# Reading a nanobody interface with a helix-turn-helix protein

The starting design was a nanobody modelled against a helix-turn-helix protein from Hyphomicrobiales, with its CDR2 and CDR3 loops resting on a largely helical surface. Every structure and outcome here is a computed prediction, not a laboratory measurement.

Target: MVTARQIRAARAWLGWSQQDLADRSKVAKRTIAEFELGNRVPYDRTLRDLKEALEAAGIIFQFDGMSGTGISGPSEQLGRRLIEGTDGN

Starting design: QVQLQESGGGLVQAGGSLRLSCAASERTFSLYAMGWFRQAPGREREFLAQISYTGRYTYYAESVKDRTTISRDNAKNTVYLEMNNLNADDTGIYFCAASLYYSLGQEEYFDYWGQGTQVTVSS

Modelled complex:
Amino acid sequence: MVTARQIRAARAWLGWSQQDLADRSKVAKRTIAEFELGNRVPYDRTLRDLKEALEAAGIIFQFDGMSGTGISGPSEQLGRRLIEGTDGN
Amino acid sequence: QVQLQESGGGLVQAGGSLRLSCAASERTFSLYAMGWFRQAPGREREFLAQISYTGRYTYYAESVKDRTTISRDNAKNTVYLEMNNLNADDTGIYFCAASLYYSLGQEEYFDYWGQGTQVTVSS
Repeated sequence: MVTARQIRAARAWLGWSQQDLADRSKVAKRTIAEFELGNRVPYDRTLRDLKEALEAAGIIFQFDGMSGTGISGPSEQLGRRLIEGTDGN
Repeated sequence: QVQLQESGGGLVQAGGSLRLSCAASERTFSLYAMGWFRQAPGREREFLAQISYTGRYTYYAESVKDRTTISRDNAKNTVYLEMNNLNADDTGIYFCAASLYYSLGQEEYFDYWGQGTQVTVSS
């Protein structure tokens, strides 16, 4: 499952605050903040909500077995298109 | 391992609609971002649509997005494809596929594939 380090890297790639991720994922900002600080690990369903919101914006999470090793992010042009398309408005 | 079985193919009139289903054998179906692809005779397999784990996000190939809907029912371990206004170019074998990634149609991320179901569009 995705790691705190990967979530933080993915947000940075997209230029998202913790609040931006909260808005997109429907996960409470406090939950994201506590996870990124290493204070708690959310339920698997919550981690999946974070992962899919970031993937909808073009992030691919990289693993070596169970270990998260990095992220791959979209180009700026593709990322803008995906963000505009995922709001459903 | 997930096993996927498509159904709902067959003969459809031009201008008509299709609705395909894909049933999964796996209780952890909700871990997968499901996709639909098709392959016309003599052509490369093409991406049609992908739906995220919860169904919150959908992604469509530009060529079909105006007439295509992907949906899922995680309680029934099933993903659906609906396509309207069919024409002869829509004839082919339709595949469902499963990925641990919501990969926006990148075929290399889909590890599990159904057998496919034939759709034939007649005039």

Numbering is sequential along each chain. From CDR2, Ser52, Tyr53, Thr54 and Tyr57 gathered around target Glu52. In CDR3, Leu100 and Tyr102 made backbone hydrogen bonds to target Lys51 and Glu55, while Leu104 and Tyr109 met target Leu82 and Ile60. Each candidate was built on, and compared with, the baseline: the best design up to that point.

## 1. Serine 52 to tyrosine

Binder Ser52 lay against target Glu52 and hydrogen-bonded to it. With tyrosine there, predicted binding was far weaker. The nanobody could not be placed reliably, perhaps because the ring crowded a closely fitted polar site.

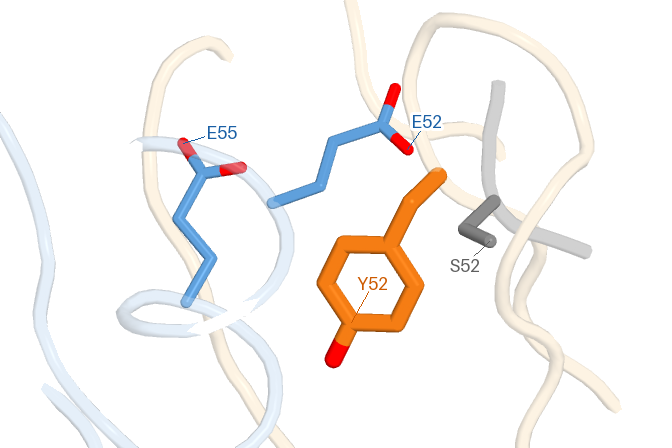
Serine 52 to tyrosine near target Glu52 and Glu55, with the old side chain gray, the new orange and target residues blue. Each close-up shows one of several predicted models, with close polar atoms joined by dashes; some don't hold up in repeat predictions, and the text doesn't count them.

## 2. Tyrosine 102 to leucine

Besides its backbone hydrogen bond, binder Tyr102 covered target Glu55 and Ala56. The leucine candidate ranked far lower. No dependable complex emerged, suggesting that a branched side chain could not replace the broad ring against this helix.

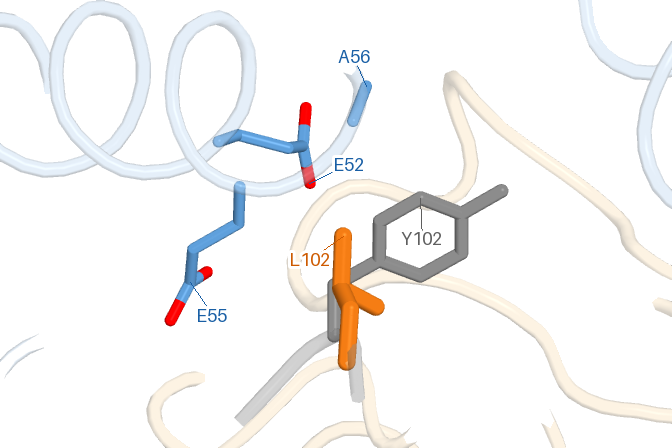
Tyrosine 102 to leucine, with target Glu52, Glu55 and Ala56.

## 3. Tyrosine 101 to threonine

Tyr101 in CDR3 only grazed target Lys51, Glu55, Ile60, Phe61 and Phe63. Threonine improved predicted binding and entered the baseline. It still brushed target Lys51, Glu55 and Ile60, and no new contact explained the gain, although shedding a bulky, little-used ring may have helped the loop settle.

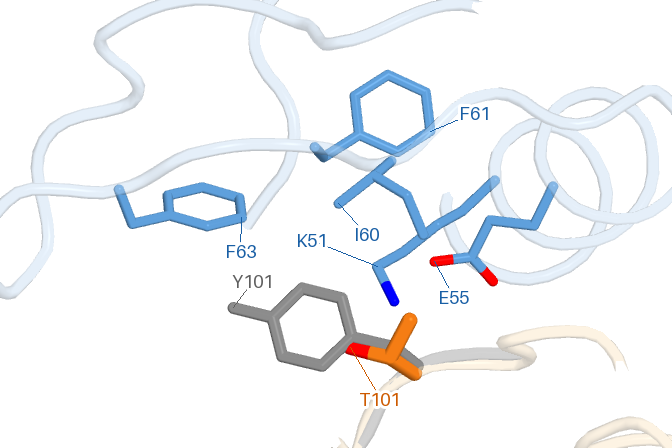
Tyrosine 101 to threonine, with target Lys51, Glu55, Ile60, Phe61 and Phe63.

## 4. Tyrosine 53 to tryptophan

Binder Tyr53 packed against target Arg48, Glu52 and Glu55, hydrogen-bonded to Lys51 and Glu55, and made a backbone hydrogen bond to Glu52. Predicted affinity decreased with tryptophan. The larger ring still engaged target Arg48 and Glu52, and binder Leu31 now reached that arginine. Contacts with target Lys51 and Glu55 disappeared, which probably accounted for the cost.

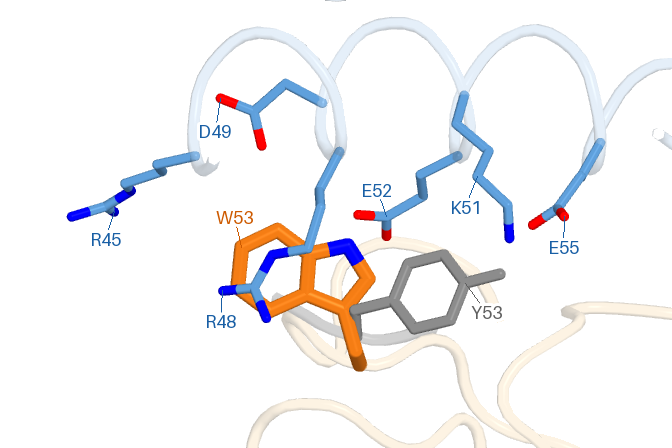
Tyrosine 53 to tryptophan, with target Arg48, Lys51, Glu52 and Glu55.

## 5. Tyrosine 109 to leucine

Tyr109 in CDR3 rested on target Ile60, a strand residue. Leucine was predicted to diminish binding greatly. The docking became uncertain, so hydrophobicity alone seemed insufficient without the ring's reach or shape.

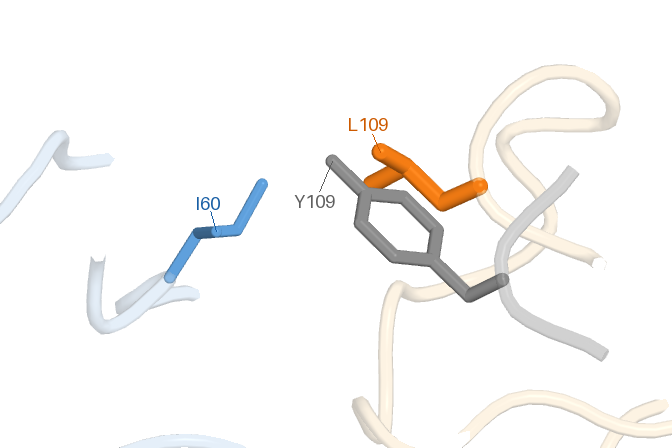
Tyrosine 109 to leucine beside target Ile60.

## 6. Tyrosine 53 to arginine

This mutation replaced the binder ring spanning target Arg48, Lys51, Glu52 and Glu55 with a flexible, charged chain. The candidate ranked far below the baseline and had no convincing bound arrangement. Positive charge may have been unwelcome beside the target's arginine and lysine, despite the nearby glutamates.

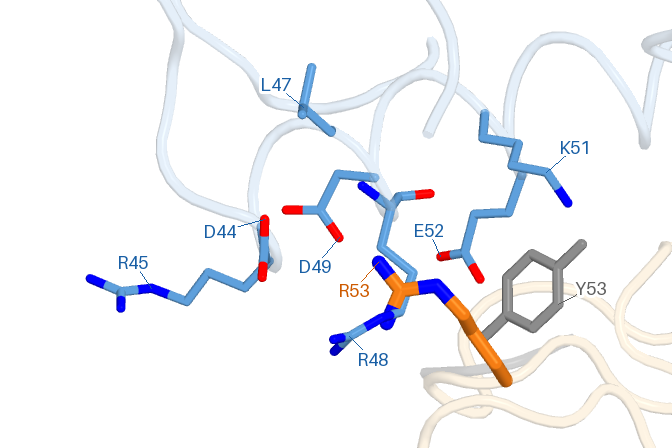
Tyrosine 53 to arginine, overlaid on the baseline's pose near target Arg48, Lys51 and Glu52.

## 7. Leucine 104 to glycine

Leu104 in CDR3 made a hydrophobic contact with target Leu82. Predicted binding was sharply reduced with glycine, and the nanobody's position was left in doubt. Removing the side chain presumably sacrificed that packing and may have loosened the loop.

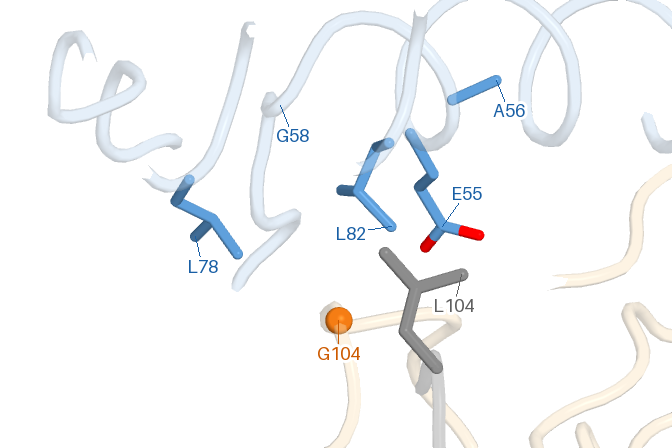
Leucine 104 to glycine, with target Ala56, Leu78 and Leu82.

## 8. Leucine 104 to valine

Valine offered a shorter hydrophobic group where binder Leu104 met target Leu82. Predicted affinity decreased steeply. No trustworthy placement was found; valine, which branches close to the backbone, may have lacked the shape to fill leucine's place.

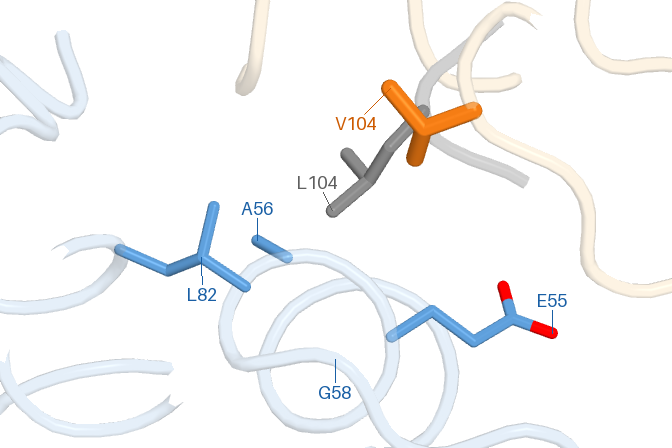
Leucine 104 to valine, overlaid on the baseline's pose near target Ala56, Gly58 and Leu82.

## 9. Serine 30 to methionine and leucine 104 to proline

Ser30 in CDR1 lightly touched target Arg48, while binder Leu104 leaned on target Leu82. Together the mutations ranked far lower, leaving the complex poorly defined. Losing leucine was a plausible cause, given the other substitutions there, but methionine's effect could not be separated.

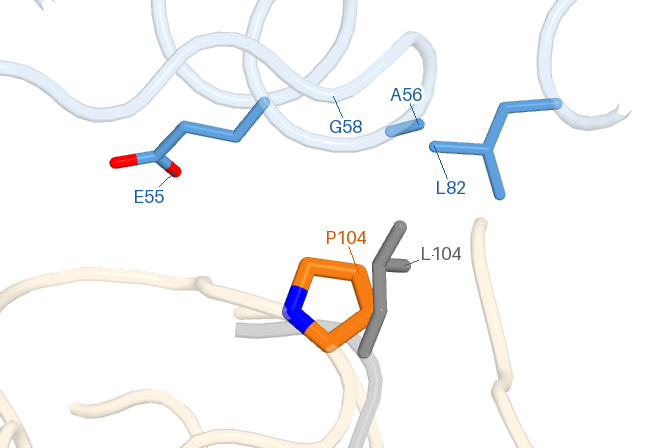
Leucine 104 to proline, with target Ala56, Gly58 and Leu82.

## 10. Tyrosine 53 to phenylalanine

Phenylalanine removed only the hydroxyl of binder Tyr53, the residue hydrogen-bonded to target Lys51 and Glu55. Predicted binding became much weaker, with no reliable docking. The hydroxyl therefore appeared important on this charged patch.

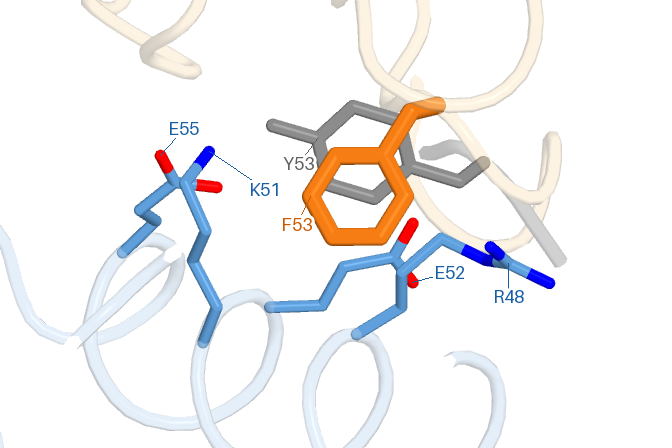
Tyrosine 53 to phenylalanine, with target Arg48, Lys51, Glu52 and Glu55.

## 11. Tyrosine 53 to glycine

Here the binder lost the whole side chain that lay across target Arg48, Glu52 and Glu55. The candidate ranked lower. Gly53 kept the backbone hydrogen bond to target Glu52, binder Thr101 settled against target Ile60, and binder Arg56 left target Lys26. Lost tyrosine contacts probably explained the decline, but not why glycine cost less than phenylalanine.

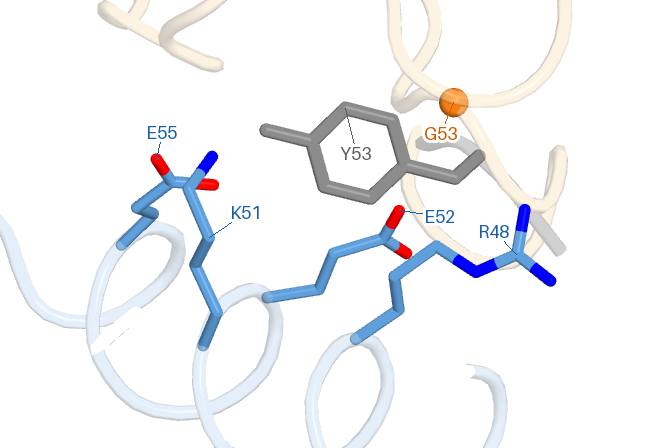
Tyrosine 53 to glycine, with target Arg48, Lys51, Glu52 and Glu55.

## 12. Tyrosine 57 to asparagine and leucine 104 to isoleucine

Binder Tyr57 hydrogen-bonded to the backbone of target Arg24 and contacted target Glu52, Ala53, Ala56, Thr86 and Gly88; binder Leu104 met target Leu82. The pair greatly reduced predicted binding, and no credible interface remained. Losing the ring, moving the leucine's branch point, or both could have been responsible.

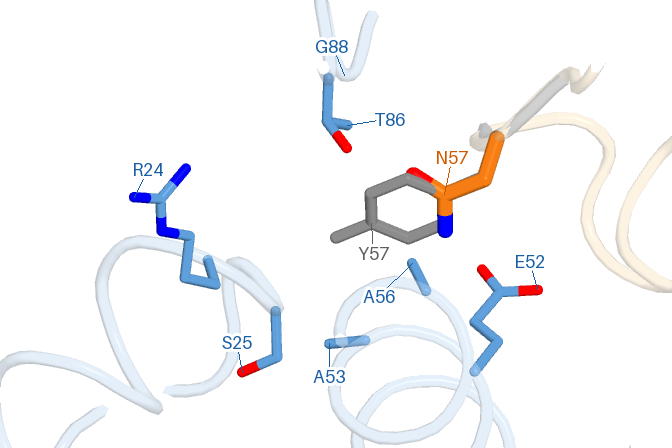
Tyrosine 57 to asparagine, overlaid on the baseline's pose near target Arg24, Glu52, Ala53 and Ala56.

## 13. Arginine 56 to phenylalanine

Arg56 in CDR2 lay alongside target Lys26. Phenylalanine left predicted binding far weaker and the binding mode unresolved. That modest contact hardly explained so large a loss, though a nonpolar ring may have suited the polar surroundings poorly.

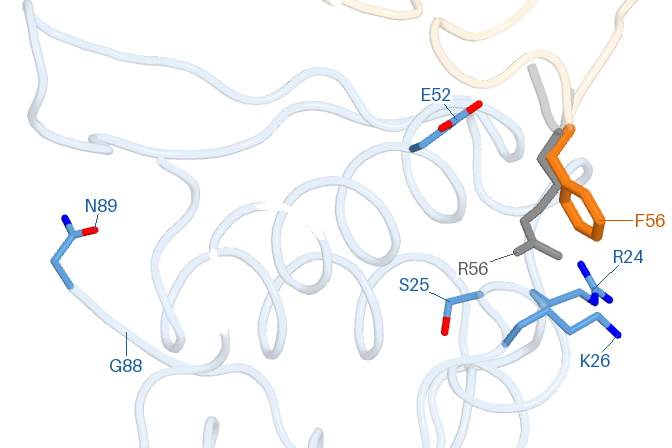
Arginine 56 to phenylalanine, with target Ser25, Lys26 and Glu52.

## 14. Threonine 54 to serine

Binder Thr54 touched target Glu52 and held it through backbone and side-chain hydrogen bonds. Predicted affinity increased with serine, which was carried forward. The hydrogen bonds survived without the packing; binder Leu31 gained contact with target Arg48, while binder Tyr53 stopped packing against target Glu55. Dropping the methyl group may have eased the fit while preserving the useful hydroxyl.

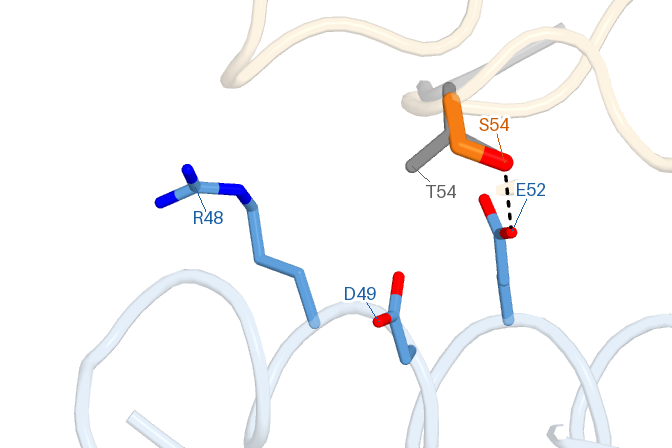
Threonine 54 to serine, with target Arg48, Asp49 and Glu52.

## 15. Threonine 101 to proline

Binder Thr101 skimmed target Lys51, Glu55 and Ile60. Proline ranked far lower. It still grazed target Glu55 and Ile60, but binder Leu31 and Tyr53 both lost target Arg48. Binder Arg56 traded target Lys26 for a salt bridge to Asp49, and binder Leu104 reached target Ala56. Proline's constrained backbone may have shifted the whole interface.

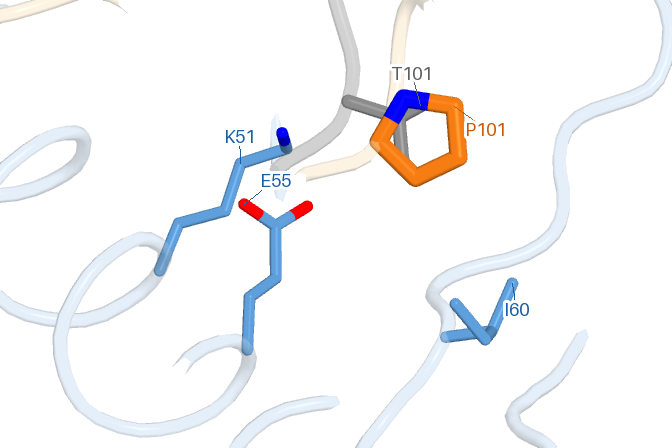
Threonine 101 to proline, with target Lys51, Glu55 and Ile60.

## 16. Tyrosine 102 to histidine and glutamine 106 to isoleucine

In CDR3, Tyr102 sat on target Glu55 and Ala56, and Gln106 just reached target Ile60. The combination was predicted to diminish binding severely. Histidine retained the packing and backbone hydrogen bond, while isoleucine made no lasting contact. These small differences neither explained the drop nor singled out either mutation.

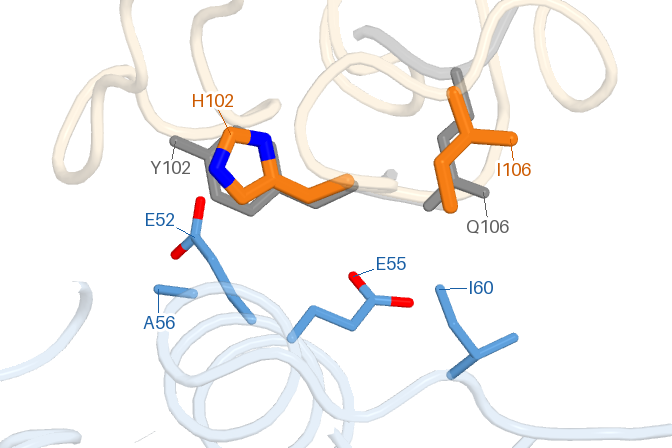
Tyrosine 102 to histidine and glutamine 106 to isoleucine, with target Glu55, Ala56 and Ile60.

## 17. Leucine 31 to aspartate and aspartate 111 to glutamate

Leu31 in CDR1 rested against target Arg48, whereas Asp111 in CDR3 had no consistent target partner. Predicted binding was stronger, and both mutations joined the baseline. Asp31 formed a salt bridge with target Arg48, Glu111 remained unengaged, and binder Tyr53 regained its packing against target Glu55. Charge pairing was the likelier explanation, although neither mutation was tested alone.

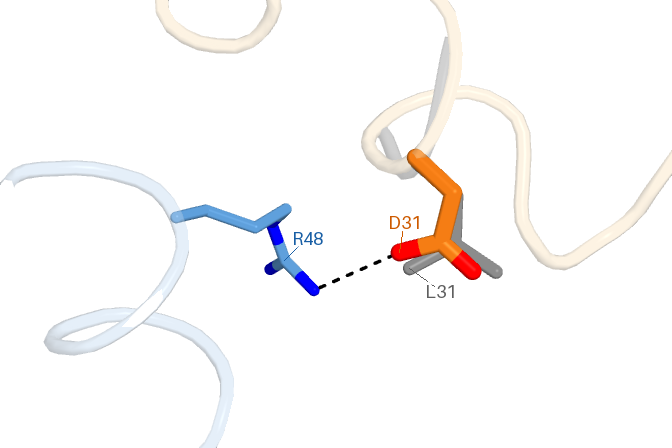
Leucine 31 to aspartate beside target Arg48.

## 18. Tyrosine 59 to threonine

Tyr59 in CDR2 touched and hydrogen-bonded to target Asn89. Predicted binding was essentially unchanged with threonine, so the baseline kept tyrosine. Thr59 made no stable contact, binder Leu104 lost target Leu82, and binder Arg56 gained a salt bridge to target Glu52. The changes may have offset one another.

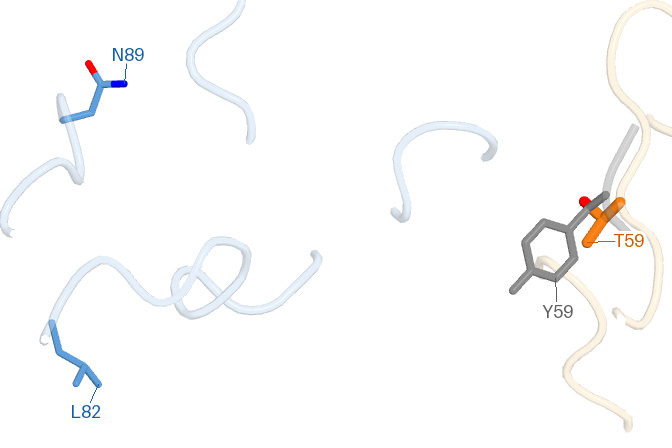
Tyrosine 59 to threonine, with target Leu82 and Asn89.

## 19. Tyrosine 57 to isoleucine

Binder Tyr57 bridged the backbone of target Arg24 and the helix bearing Glu52, Ala53 and Ala56. With isoleucine, predicted affinity decreased greatly. Packing on target Glu52 and Ala56 persisted, but the Arg24 hydrogen bond and Ala53 contact vanished, and binder Arg56 exchanged target Lys26 for a salt bridge to Glu52. Tyrosine's length and hydroxyl were probably needed to span the site.

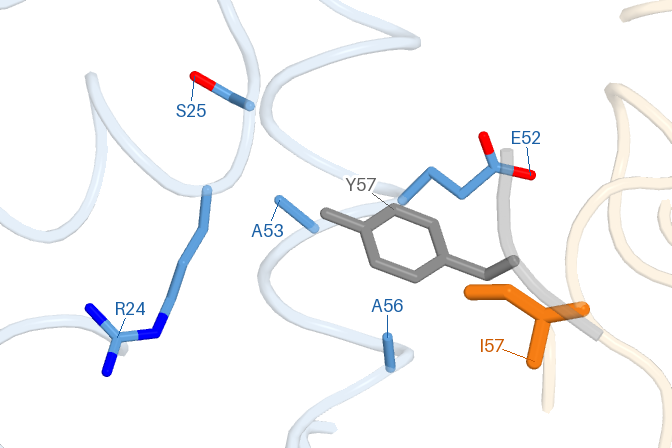
Tyrosine 57 to isoleucine, with target Arg24, Glu52, Ala53 and Ala56.

## The resulting design and the target's preferences

Candidate 17 was the best overall, ranking far higher than the start with a confidently predicted interface. It carried leucine 31 to aspartate, threonine 54 to serine, tyrosine 101 to threonine and aspartate 111 to glutamate.

Final design: QVQLQESGGGLVQAGGSLRLSCAASERTFSDYAMGWFRQAPGREREFLAQISYSGRYTYYAESVKDRTTISRDNAKNTVYLEMNNLNADDTGIYFCAASLTYSLGQEEYFEYWGQGTQVTVSS

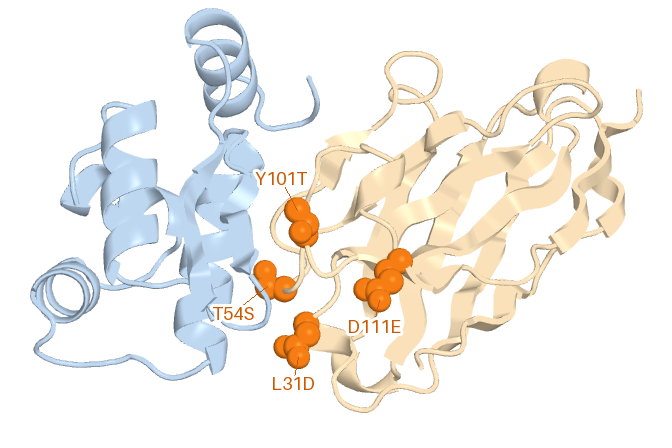
The final complex, with the target pale blue, the binder pale orange and side chains differing from the start as orange spheres.

The predictions favored small hydroxyl-bearing residues at binder positions 52 and 54 to hold target Glu52, flanked by tyrosines at 53 and 57 that combined packing with hydrogen bonding. In CDR3, they favored Tyr102 over target Glu55 and Ala56, Leu104 against target Leu82, and Tyr109 on target Ile60, with compact threonine at 101. An acidic residue at binder position 31 appeared to suit target Arg48, while position 59 tolerated threonine.

They disfavored a bulky ring at binder position 52, phenylalanine at 56, proline at 101, aliphatic replacements for tyrosines 57, 102 and 109, and every tested substitute for Tyr53 or Leu104, even the conservative ones.